A surface built from β-strands and short loops poses a mixed chemical problem when hydrophobic side chains lie beside charged and polar ones. A binder has to cover the oily parts while compensating any polar group it cuts off from water. That was the task for a nanobody (VHH) at this site on an acetyltransferase.

Target sequence: MTESPAPRTTTVTVTDEGDRFEARTDDGVVAGFAAYVREPGKVIFTHTEVDPAFEGKGIGSALAAGALDQVRASGERVVPLCPFIRAYIERHPDYEDLTRR

Starting nanobody: QVQLVETGGGLVQPGGSLRLSCTASGFKFRFAYMNWVRQAPGKGLEWLSGITGLQGTTYYADSVKGRFTISRDNAKNTLYLQMNSLQPDDTAVYFCAKALYYSSDVGNLGLFDIWGQGTQVTVSS

The predicted pose of the binder on its target:
Amino acid sequence: MTESPAPRTTTVTVTDEGDRFEARTDDGVVAGFAAYVREPGKVIFTHTEVDPAFEGKGIGSALAAGALDQVRASGERVVPLCPFIRAYIERHPDYEDLTRR
Amino acid sequence: QVQLVETGGGLVQPGGSLRLSCTASGFKFRFAYMNWVRQAPGKGLEWLSGITGLQGTTYYADSVKGRFTISRDNAKNTLYLQMNSLQPDDTAVYFCAKALYYSSDVGNLGLFDIWGQGTQVTVSS
């Protein structure tokens, strides 16, 4: 996460919608999503978008962290076909264990 | 009910232009990878163009690049195809289609799960 002072990032809640994780602002706007295909034991991230209106507000990082944290909690693995999620994992090695095997 | 409805087809002279519309209902349009596909008489399906949901990244088949422009209005749940410099071999039924999910194989017809009924475009003098 590129650090602005903490009050300058937009707070989002990351929710699993069954075919994507969404990053929602407090006023209910979906600022971004990470689409996936789920197979036995793994989540294959295919595509990530952040609404251009929310660029520079930390949405992409919050989305990736929230999605990966939820996959870890479920005991599943990650296949990061999506370049955004792959790059995030490269910058945050604590998630590399999700991609093993 | 999930539905895609195309409008805007018709008869146009060579060199002319048409704008197709596709109105979506029953799914979260603004997150969907949306596509235009055509079928010329006696031929198979040909993928033409696709556009991603929030970022609006566009892709084009070589056959239409520079002549066709895909766009979307997420507030109206509507997909558009502006077609310029039309020629007789652009004559086809034009479909809009939703991908089940986006992949790097952007024109993979096998991933398109929701289709409209199509609108006829005829280019003839």
């Amino acid at each position: 996460m590129t650090e602005s002072p903490a009050p300058r990032t937009t707070t989002v809640t990351v929710t699993d919608e069954g075919d994507r994780f969404e990053a929602r602002t407090d006023d209910g706007v979906v600022a971004g999503f990470a689409a996936y295909v789920r197979e036995p034991g793994k989540v294959i991230f295919t595509h990530t978008e952040v609404d251009p209106a929310f660029e520079g507000k930390g949405i992409g990082s919050a989305l990736a962290a929230g999605a990966l944290d939820q996959v870890r909690a479920s005991g599943e693995r990650v296949v990061p076909l999506c370049p955004f999620i792959r790059a995030y994992i490269e910058r945050h090695p604590d998630y590399e264990d999700l991609t093993r095997r | 009910q999930v539905q895609l409805v195309e409008t805007g087809g018709g008869l146009v002279q060579p060199g002319g232009s048409l704008r197709l519309s596709c109105t979506a209902s029953g799914f979260k349009f603004r997150f969907a990878y949306m596509n235009w596909v055509r079928q010329a008489p006696g031929k198979g399906l040909e993928w033409l163009s696709g556009i991603t949901g929030l970022q609006g990244t566009t892709y084009y088949a070589d056959s239409v690049k520079g002549r066709f422009t895909i766009s979307r209005d997420n507030a109206k749940n509507t997909l558009y195809l502006q077609m310029n410099s039309l020629q007789p071999d652009d004559t086809a039924v034009y479909f809009c289609a939703k991908a089940l999910y986006y992949s790097s194989d952007v024109g993979n017809l096998g991933l398109f799960d929701i289709w409209g009924q199509g609108t006829q475009v005829t280019v003839s003098s």

Nothing here was measured: the structures and the effects on binding are a model's predictions, best taken as informed guesses. Residues are numbered sequentially along each chain, not by an antibody scheme. Each candidate was made from, and compared with, the best design up to that point, called the reference.

## Candidate 1

G53I and Y101I put isoleucine into the binder's CDR2 and CDR3 loops. The model could not place the starting nanobody reliably, so neither original residue had known contacts. The pair was expected to reduce affinity. The candidate's position was also uncertain, leaving no structural explanation.

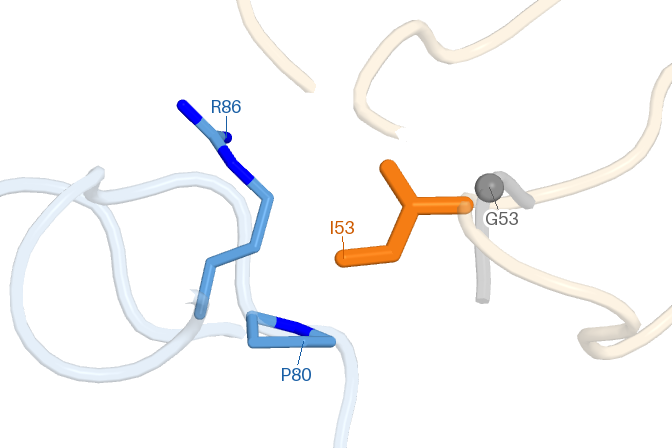
G53I near target Pro80 and Arg86, with the old binder laid onto the new pose; close-ups show the old side chain gray, the new one orange and target residues blue. Only one of the repeated predictions is pictured each time, with dashes for its possible hydrogen bonds; some don't hold up in repeat predictions, and the text doesn't count them.

## Candidate 2

F31E replaced an aromatic ring in CDR1 with an acid, and G56N added an amide in CDR2, again with no known contacts to start from. By the model, this candidate was less likely to bind. It found no dependable pose either, and the starting design remained the reference.

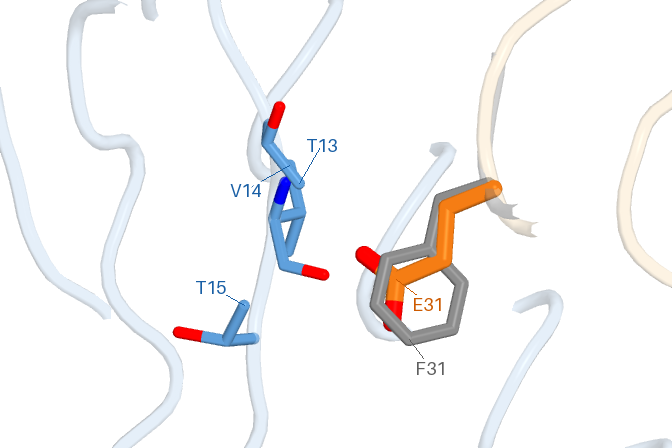
F31E near target Thr13, Val14 and Thr15, with the old binder laid onto the new pose.

## Candidate 3

G56K and G107S replaced glycines in CDR2 and CDR3 of the still unplaced binder. Together they were expected to enhance affinity, and the candidate became the reference.

A defined pose emerged, with binder Phe31 against target Arg20, Val30 and Phe33, and the CDR2 backbone hydrogen-bonded to target Glu49. Neither Lys56 nor Ser107 touched the target consistently. Replacing glycine restricts a backbone, so one or both swaps may have steadied the loops.

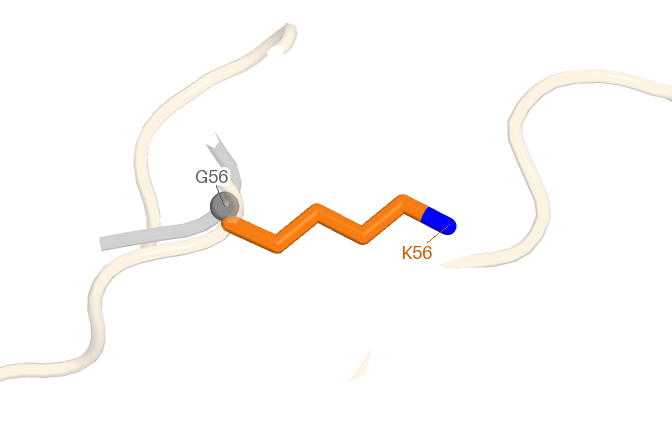
G56K, with no target residue close enough to draw.

## Candidate 4

F31K changed the binder ring that rested on target Arg20, Val30 and Phe33, while Y102F removed the hydroxyl from a tyrosine that grazed target His47. The model judged binding far less likely, and the pose became uncertain. Lysine probably suited neither the hydrophobic patch nor the arginine's positive charge, although the lost hydroxyl could have contributed.

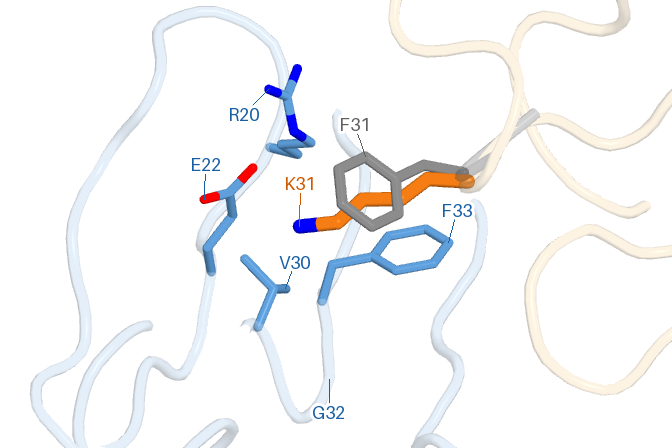
F31K laid onto the reference pose, with target Arg20, Glu22, Val30 and Phe33.

## Candidate 5

G53Y and Y101R altered binder Gly53, whose backbone hydrogen-bonded to target Glu49, and Tyr101, which lay against target Thr46. These swaps were expected to reduce affinity sharply. No reliable contacts could be assigned. A ring at position 53 may have crowded the backbone bond, or arginine may have been a poor substitute for an aromatic face.

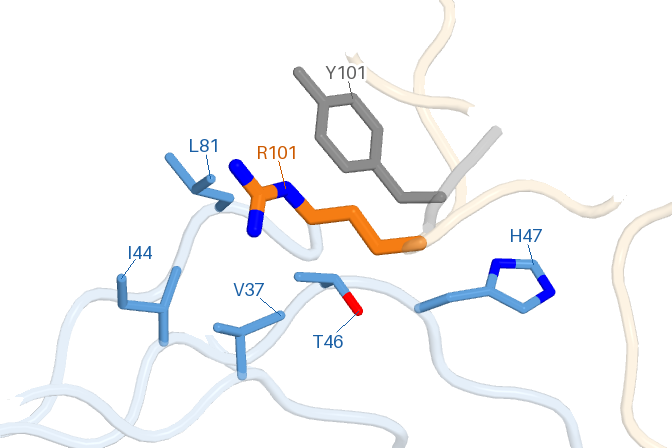
Y101R laid onto the reference pose, with target Val37, Ile44, Thr46, His47 and Leu81.

## Candidate 6

K28L removed a binder lysine that leaned on target Arg20 despite their shared positive charge. G53M accompanied it, at the glycine bonded to target Glu49. The candidate was much less likely to bind, by the model, and could not be placed with confidence. Any relief of repulsion was apparently outweighed, perhaps by bulk at position 53 or by losing the lysine's packing.

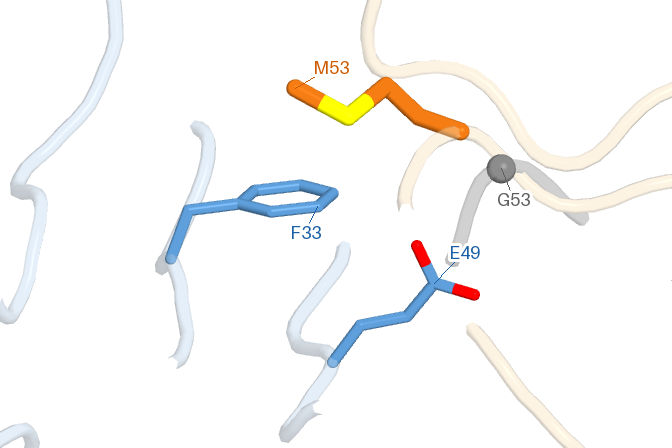
G53M with target Phe33 and Glu49.

## Candidate 7

T52V and G53I changed neighbors in CDR2, where Thr52 brushed target His47 and Glu49 and Gly53 bonded to that same glutamate. A large reduction in affinity was expected. The binder again lacked a settled position. Valine resembles threonine in shape but has no hydroxyl, so the pair plausibly presented a bulky, oily surface to a carboxylate that needed hydrogen bonds.

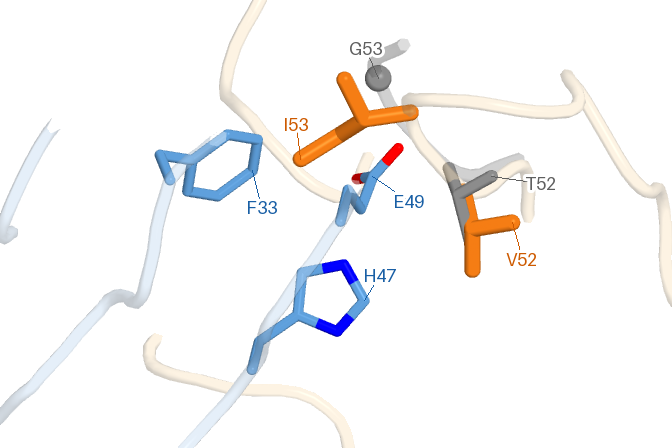
G53I and T52V laid onto the reference pose, with target Phe33, His47 and Glu49.

## Candidate 8

G53K placed a positive charge at the position bonded to target Glu49, and Y101L replaced the ring on target Thr46 with a branched chain. By the model, binding became far less likely. There was no trustworthy pose, and so no evidence of a salt bridge. Aliphatic, aromatic and charged residues at position 53 had all fared poorly, suggesting a need for glycine's size or flexibility, though none was tried alone.

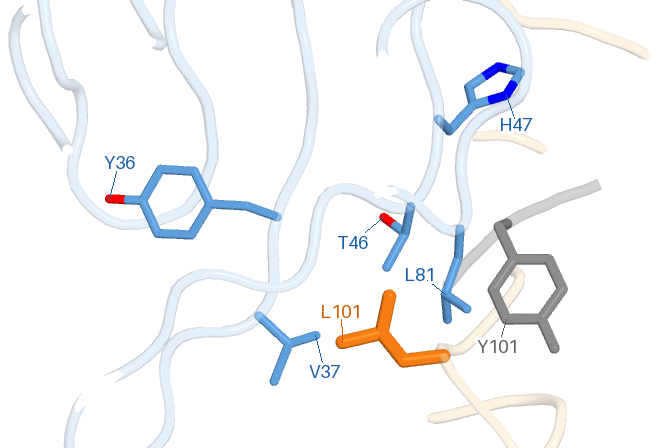
Y101L laid onto the reference pose, with target Tyr36, Val37, Thr46, His47 and Leu81.

## Candidate 9

F31H made the binder ring on target Arg20, Val30 and Phe33 smaller and more polar, and Y101S removed the ring on target Thr46. The combination was expected to reduce affinity greatly. The model lost confidence in the pose, probably because hydrophobic surface had been withdrawn from both CDR1 and CDR3.

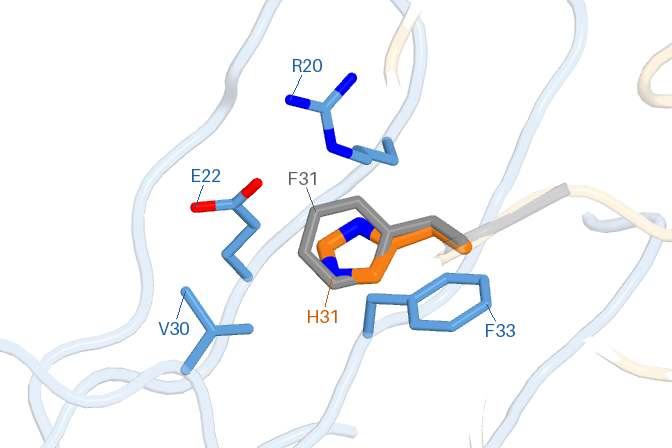
F31H laid onto the reference pose, with target Arg20, Glu22, Val30 and Phe33.

## Candidate 10

Y101F took the hydroxyl off the binder ring on target Thr46, and V106I enlarged a CDR3 residue with no lasting target contact. This candidate was far more likely to bind, by the model, and both swaps were carried forward.

Binder Phe101 now lay against target Val37, while Ile106 stayed out of contact. Elsewhere, binder Thr52 gained a hydrogen bond to target Glu49, and binder Tyr102 gained packing against target Phe33 and a backbone hydrogen bond to target Thr46. Binder Gln55 left target Pro52. The interface seemed to have reseated, whether through the less polar ring, a change in CDR3 shape, or both.

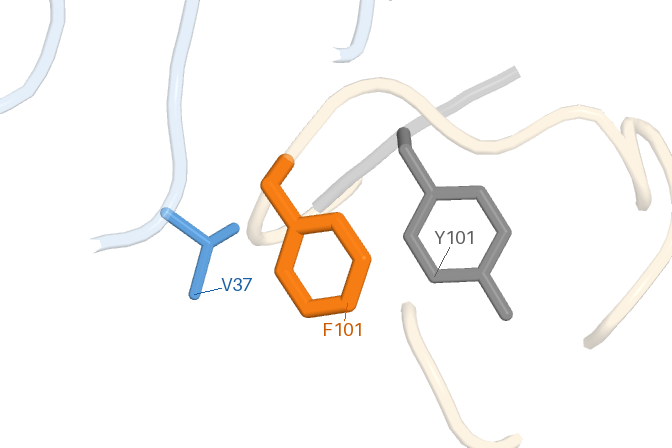
Y101F with target Val37, the old binder laid onto the new pose.

## Candidate 11

L54F enlarged a CDR2 leucine that touched target Phe33, Glu49 and Asp51 and bonded to Glu49 through its backbone. N108D added a negative charge at a CDR3 position outside the contact surface. The pair was expected to reduce affinity.

Binder Phe54 kept the leucine's contacts and also reached target Val30, Ala31 and Gly32, so the contacts did not explain the loss. The aspartate may have disturbed CDR3 or been unwelcome near an acidic target.

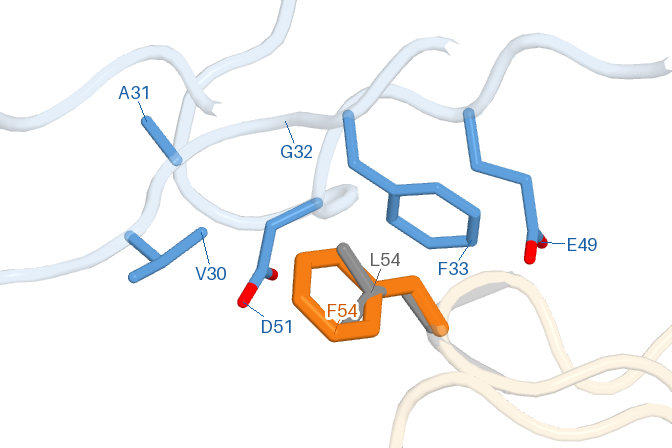
L54F with target Val30, Ala31, Gly32, Phe33, Glu49 and Asp51.

## Candidate 12

L54F, at the leucine on target Phe33, Glu49 and Asp51, was next paired with F101Y, which restored the hydroxyl to the ring on target Val37. Expected affinity was essentially unchanged, and the reference was kept.

Binder Phe54 added target Val30 and Gly32, and binder Arg30 also met Val30, but binder Tyr102 lost a hydrogen bond to target Glu49. Gains and losses may have cancelled. Tyr101 remained on target Val37, showing that this contact did not require phenylalanine.

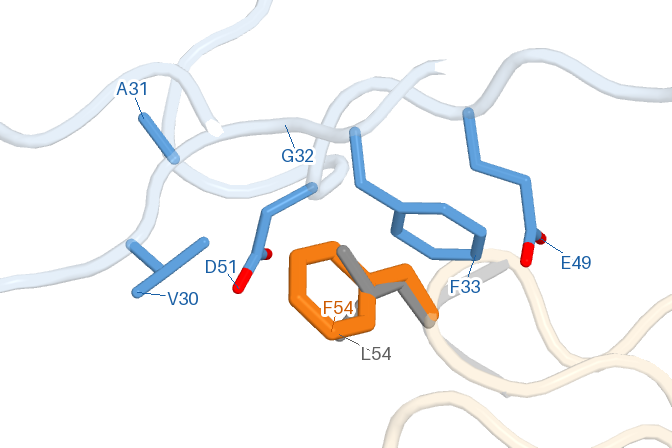
L54F among target Val30, Ala31, Gly32, Phe33, Glu49 and Asp51.

## Candidate 13

F112L, at a CDR3 residue with no persistent target contact, joined L54F at the leucine covering target Phe33, Glu49 and Asp51. The model found this candidate more likely to bind, and it became the reference.

Binder Phe54 again extended to target Val30 and Gly32, and binder Tyr102 again lost its bond to target Glu49. Leu112 stayed clear of the target. Since L54F had now accompanied a loss, a tie and a gain, its broader packing was no guarantee of improvement. The partner swap evidently mattered, with Leu112 perhaps changing how CDR3 sat on the nanobody.

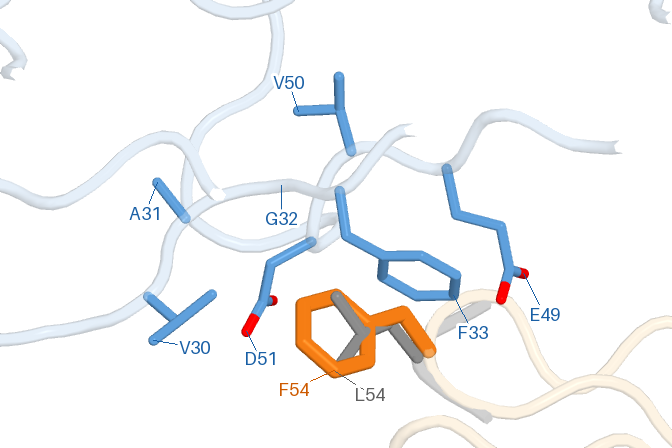
L54F with target Val30, Ala31, Gly32, Phe33, Glu49, Val50 and Asp51.

## Candidate 14

F31D replaced the binder ring on target Arg20, Glu22, Val30 and Phe33. Q55K replaced a glutamine that rested on target Glu49, made a backbone hydrogen bond to it, and bonded to the backbone of target Val50. The swaps were expected to reduce affinity severely.

No credible pose remained, although each new charge had an opposite charge nearby. Aspartate probably left the hydrophobic patch uncovered and repelled target Glu22, while lysine may not have reproduced the amide's bonding.

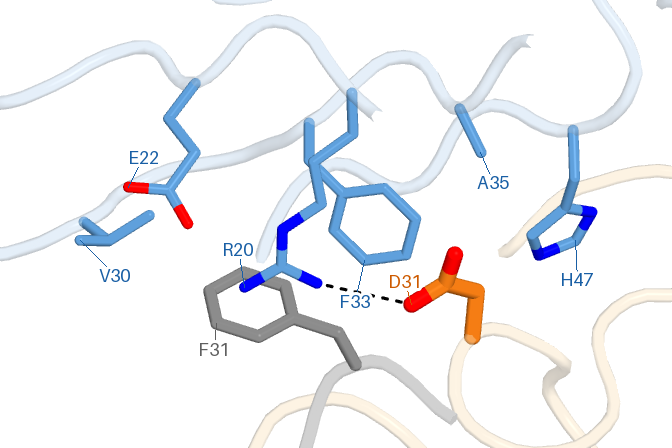
F31D with target Arg20, Glu22, Val30, Phe33, Ala35 and His47.

## Candidate 15

F101V and Y102S removed adjacent CDR3 rings. Phe101 had touched target Val37, while Tyr102 had lain against target Phe33 and His47, with a backbone hydrogen bond to Thr46. Binding was much less likely, by the model.

Binder Val101 shifted to target Thr46 and Leu81, and binder Ser102 hydrogen-bonded to target His47 and the Thr46 backbone. Binder Gln55 gained packing on target Pro52 but lost it on Glu49, binder Thr52 lost its bond to that glutamate, and binder Phe31 left target Glu22. The new polar contacts apparently could not repay the lost aromatic packing and the disturbance to CDR2.

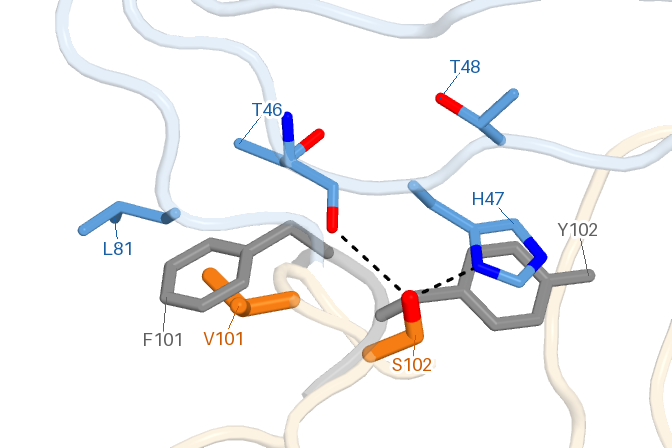
Y102S and F101V with target Thr46, His47, Thr48 and Leu81, the old binder laid onto the new pose.

## Candidate 16

F31M put a flexible chain in place of the ring on target Arg20, Glu22, Val30 and Phe33. Y102W enlarged the residue that engaged target Phe33, His47 and Thr46. A steep reduction in affinity was expected.

Binder Met31 retained only target Arg20 and Phe33, and Trp102 only target His47. Binder Thr52 lost its bond to target Glu49. Binder Lys28 gained a salt bridge to target Glu22 but approached target Arg24, and binder Arg30 bonded to the backbone of target Val30. Both replacements were hydrophobic, which suggests that shape mattered at one or both positions.

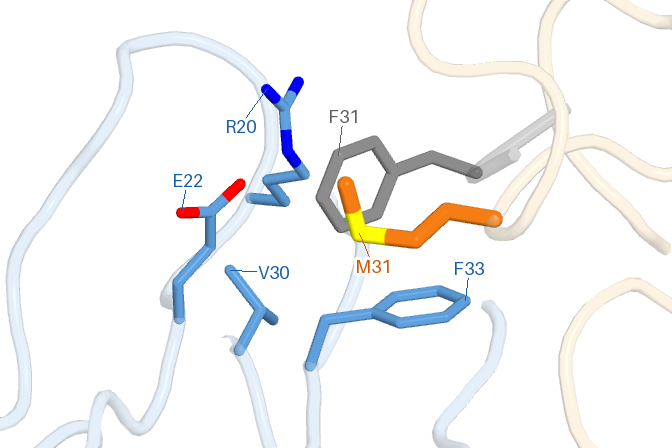
F31M with target Arg20, Glu22, Val30 and Phe33.

## Candidate 17

T52S trimmed a methyl group from the threonine that touched target His47 and bonded to target Glu49. Y102S removed the ring on target Phe33 and His47. The model rated the candidate far less likely to bind and could not position it reliably. Both swaps took packing away from the target histidine, which may explain why retaining the hydroxyls was not enough.

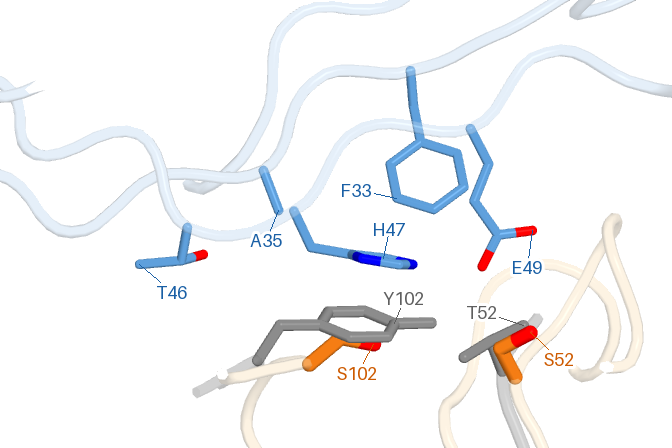
Y102S and T52S with target Phe33, Ala35, Thr46, His47 and Glu49.

## Candidate 18

F54N changed the binder ring spanning target Val30, Gly32, Phe33, Glu49 and Asp51, and K56N changed a lysine that only skimmed target Glu49. These swaps were expected to reduce affinity by a wide margin. The pose became indeterminate. Asparagine was probably too small and polar for a patch that leucine and phenylalanine had both covered, and losing a positive charge near the glutamate may have added to the cost.

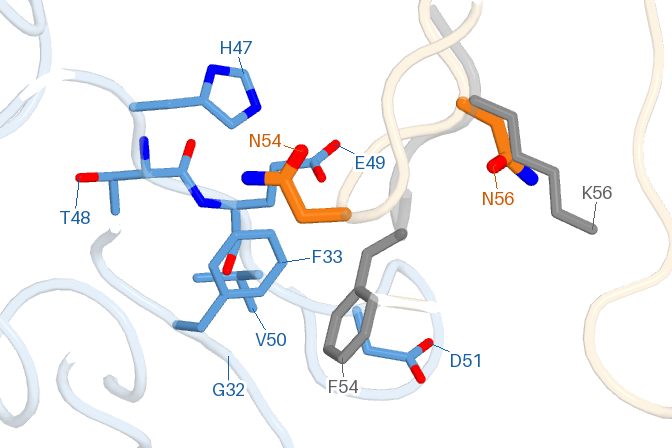
F54N and K56N laid onto the reference pose, with target Gly32, Phe33, His47, Glu49 and Asp51.

## Candidate 19

Y33L in the binder's CDR1 and N108D in its CDR3 changed residues that made no regular contact with the target. By the model, the candidate was far less likely to bind.

Neither new side chain engaged the target, yet binder Gly53 lost its backbone bond to target Glu49. Binder Tyr33 may have supported the neighboring loops. N108D had also appeared in an earlier losing candidate, so either swap could have been responsible.

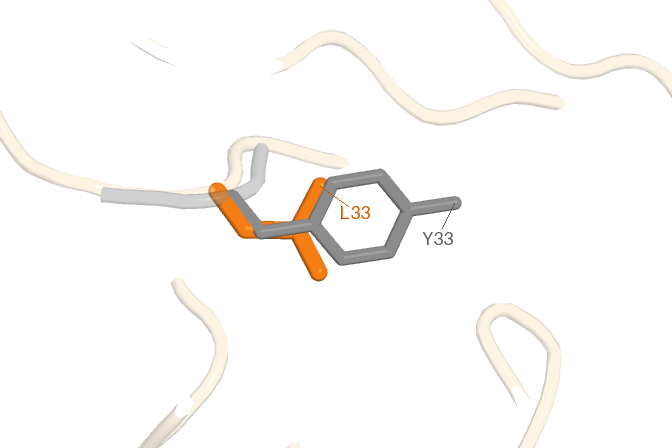
Binder swap Y33L, with no target residue close enough to draw.

## What the target asks of a binder

Candidate 13 was the best design overall, and far more likely to bind than the starting nanobody, by the model. It carried L54F, G56K, Y101F, V106I, G107S and F112L.

Final sequence: QVQLVETGGGLVQPGGSLRLSCTASGFKFRFAYMNWVRQAPGKGLEWLSGITGFQKTTYYADSVKGRFTISRDNAKNTLYLQMNSLQPDDTAVYFCAKALFYSSDISNLGLLDIWGQGTQVTVSS

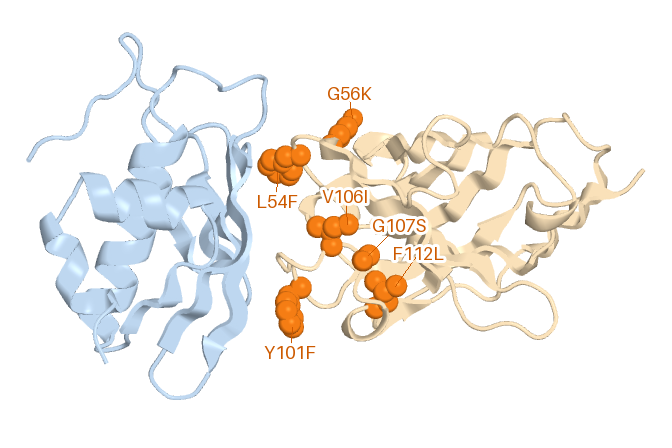
The final complex, with the target pale blue, the binder pale orange and the side chains that differ from the start as orange spheres.

The predictions favored aromatic packing around target Phe33, supplied by binder Phe31, Phe54 and Tyr102. Phe31 also covered target Arg20, Glu22 and Val30, and Tyr102 reached target His47. Leucine was workable at binder position 54, and either phenylalanine or tyrosine at 101 could meet target Val37.

They also favored a polar grip on target Glu49, made by the hydroxyl of binder Thr52 and the backbone of binder residues 53 to 55. Glycine was preferred at 53, and glutamine at 55 added a bond to the backbone of target Val50. Binder Lys56, Ile106, Ser107 and Leu112 had little or no target contact, but every predicted gain included at least one of them, so they are worth keeping as possible loop supports.

Because swaps came in pairs, these preferences remain inferences. The predictions argued against adding a side chain at binder position 53, putting charged or polar residues at 31, shrinking the rings at 101 and 102, or using tryptophan at 102, asparagine at 54, leucine at 33 or aspartate at 108. They favored keeping well-fitted rings on the target's hydrophobic patch while leaving the CDR2 backbone free to bond with its glutamate.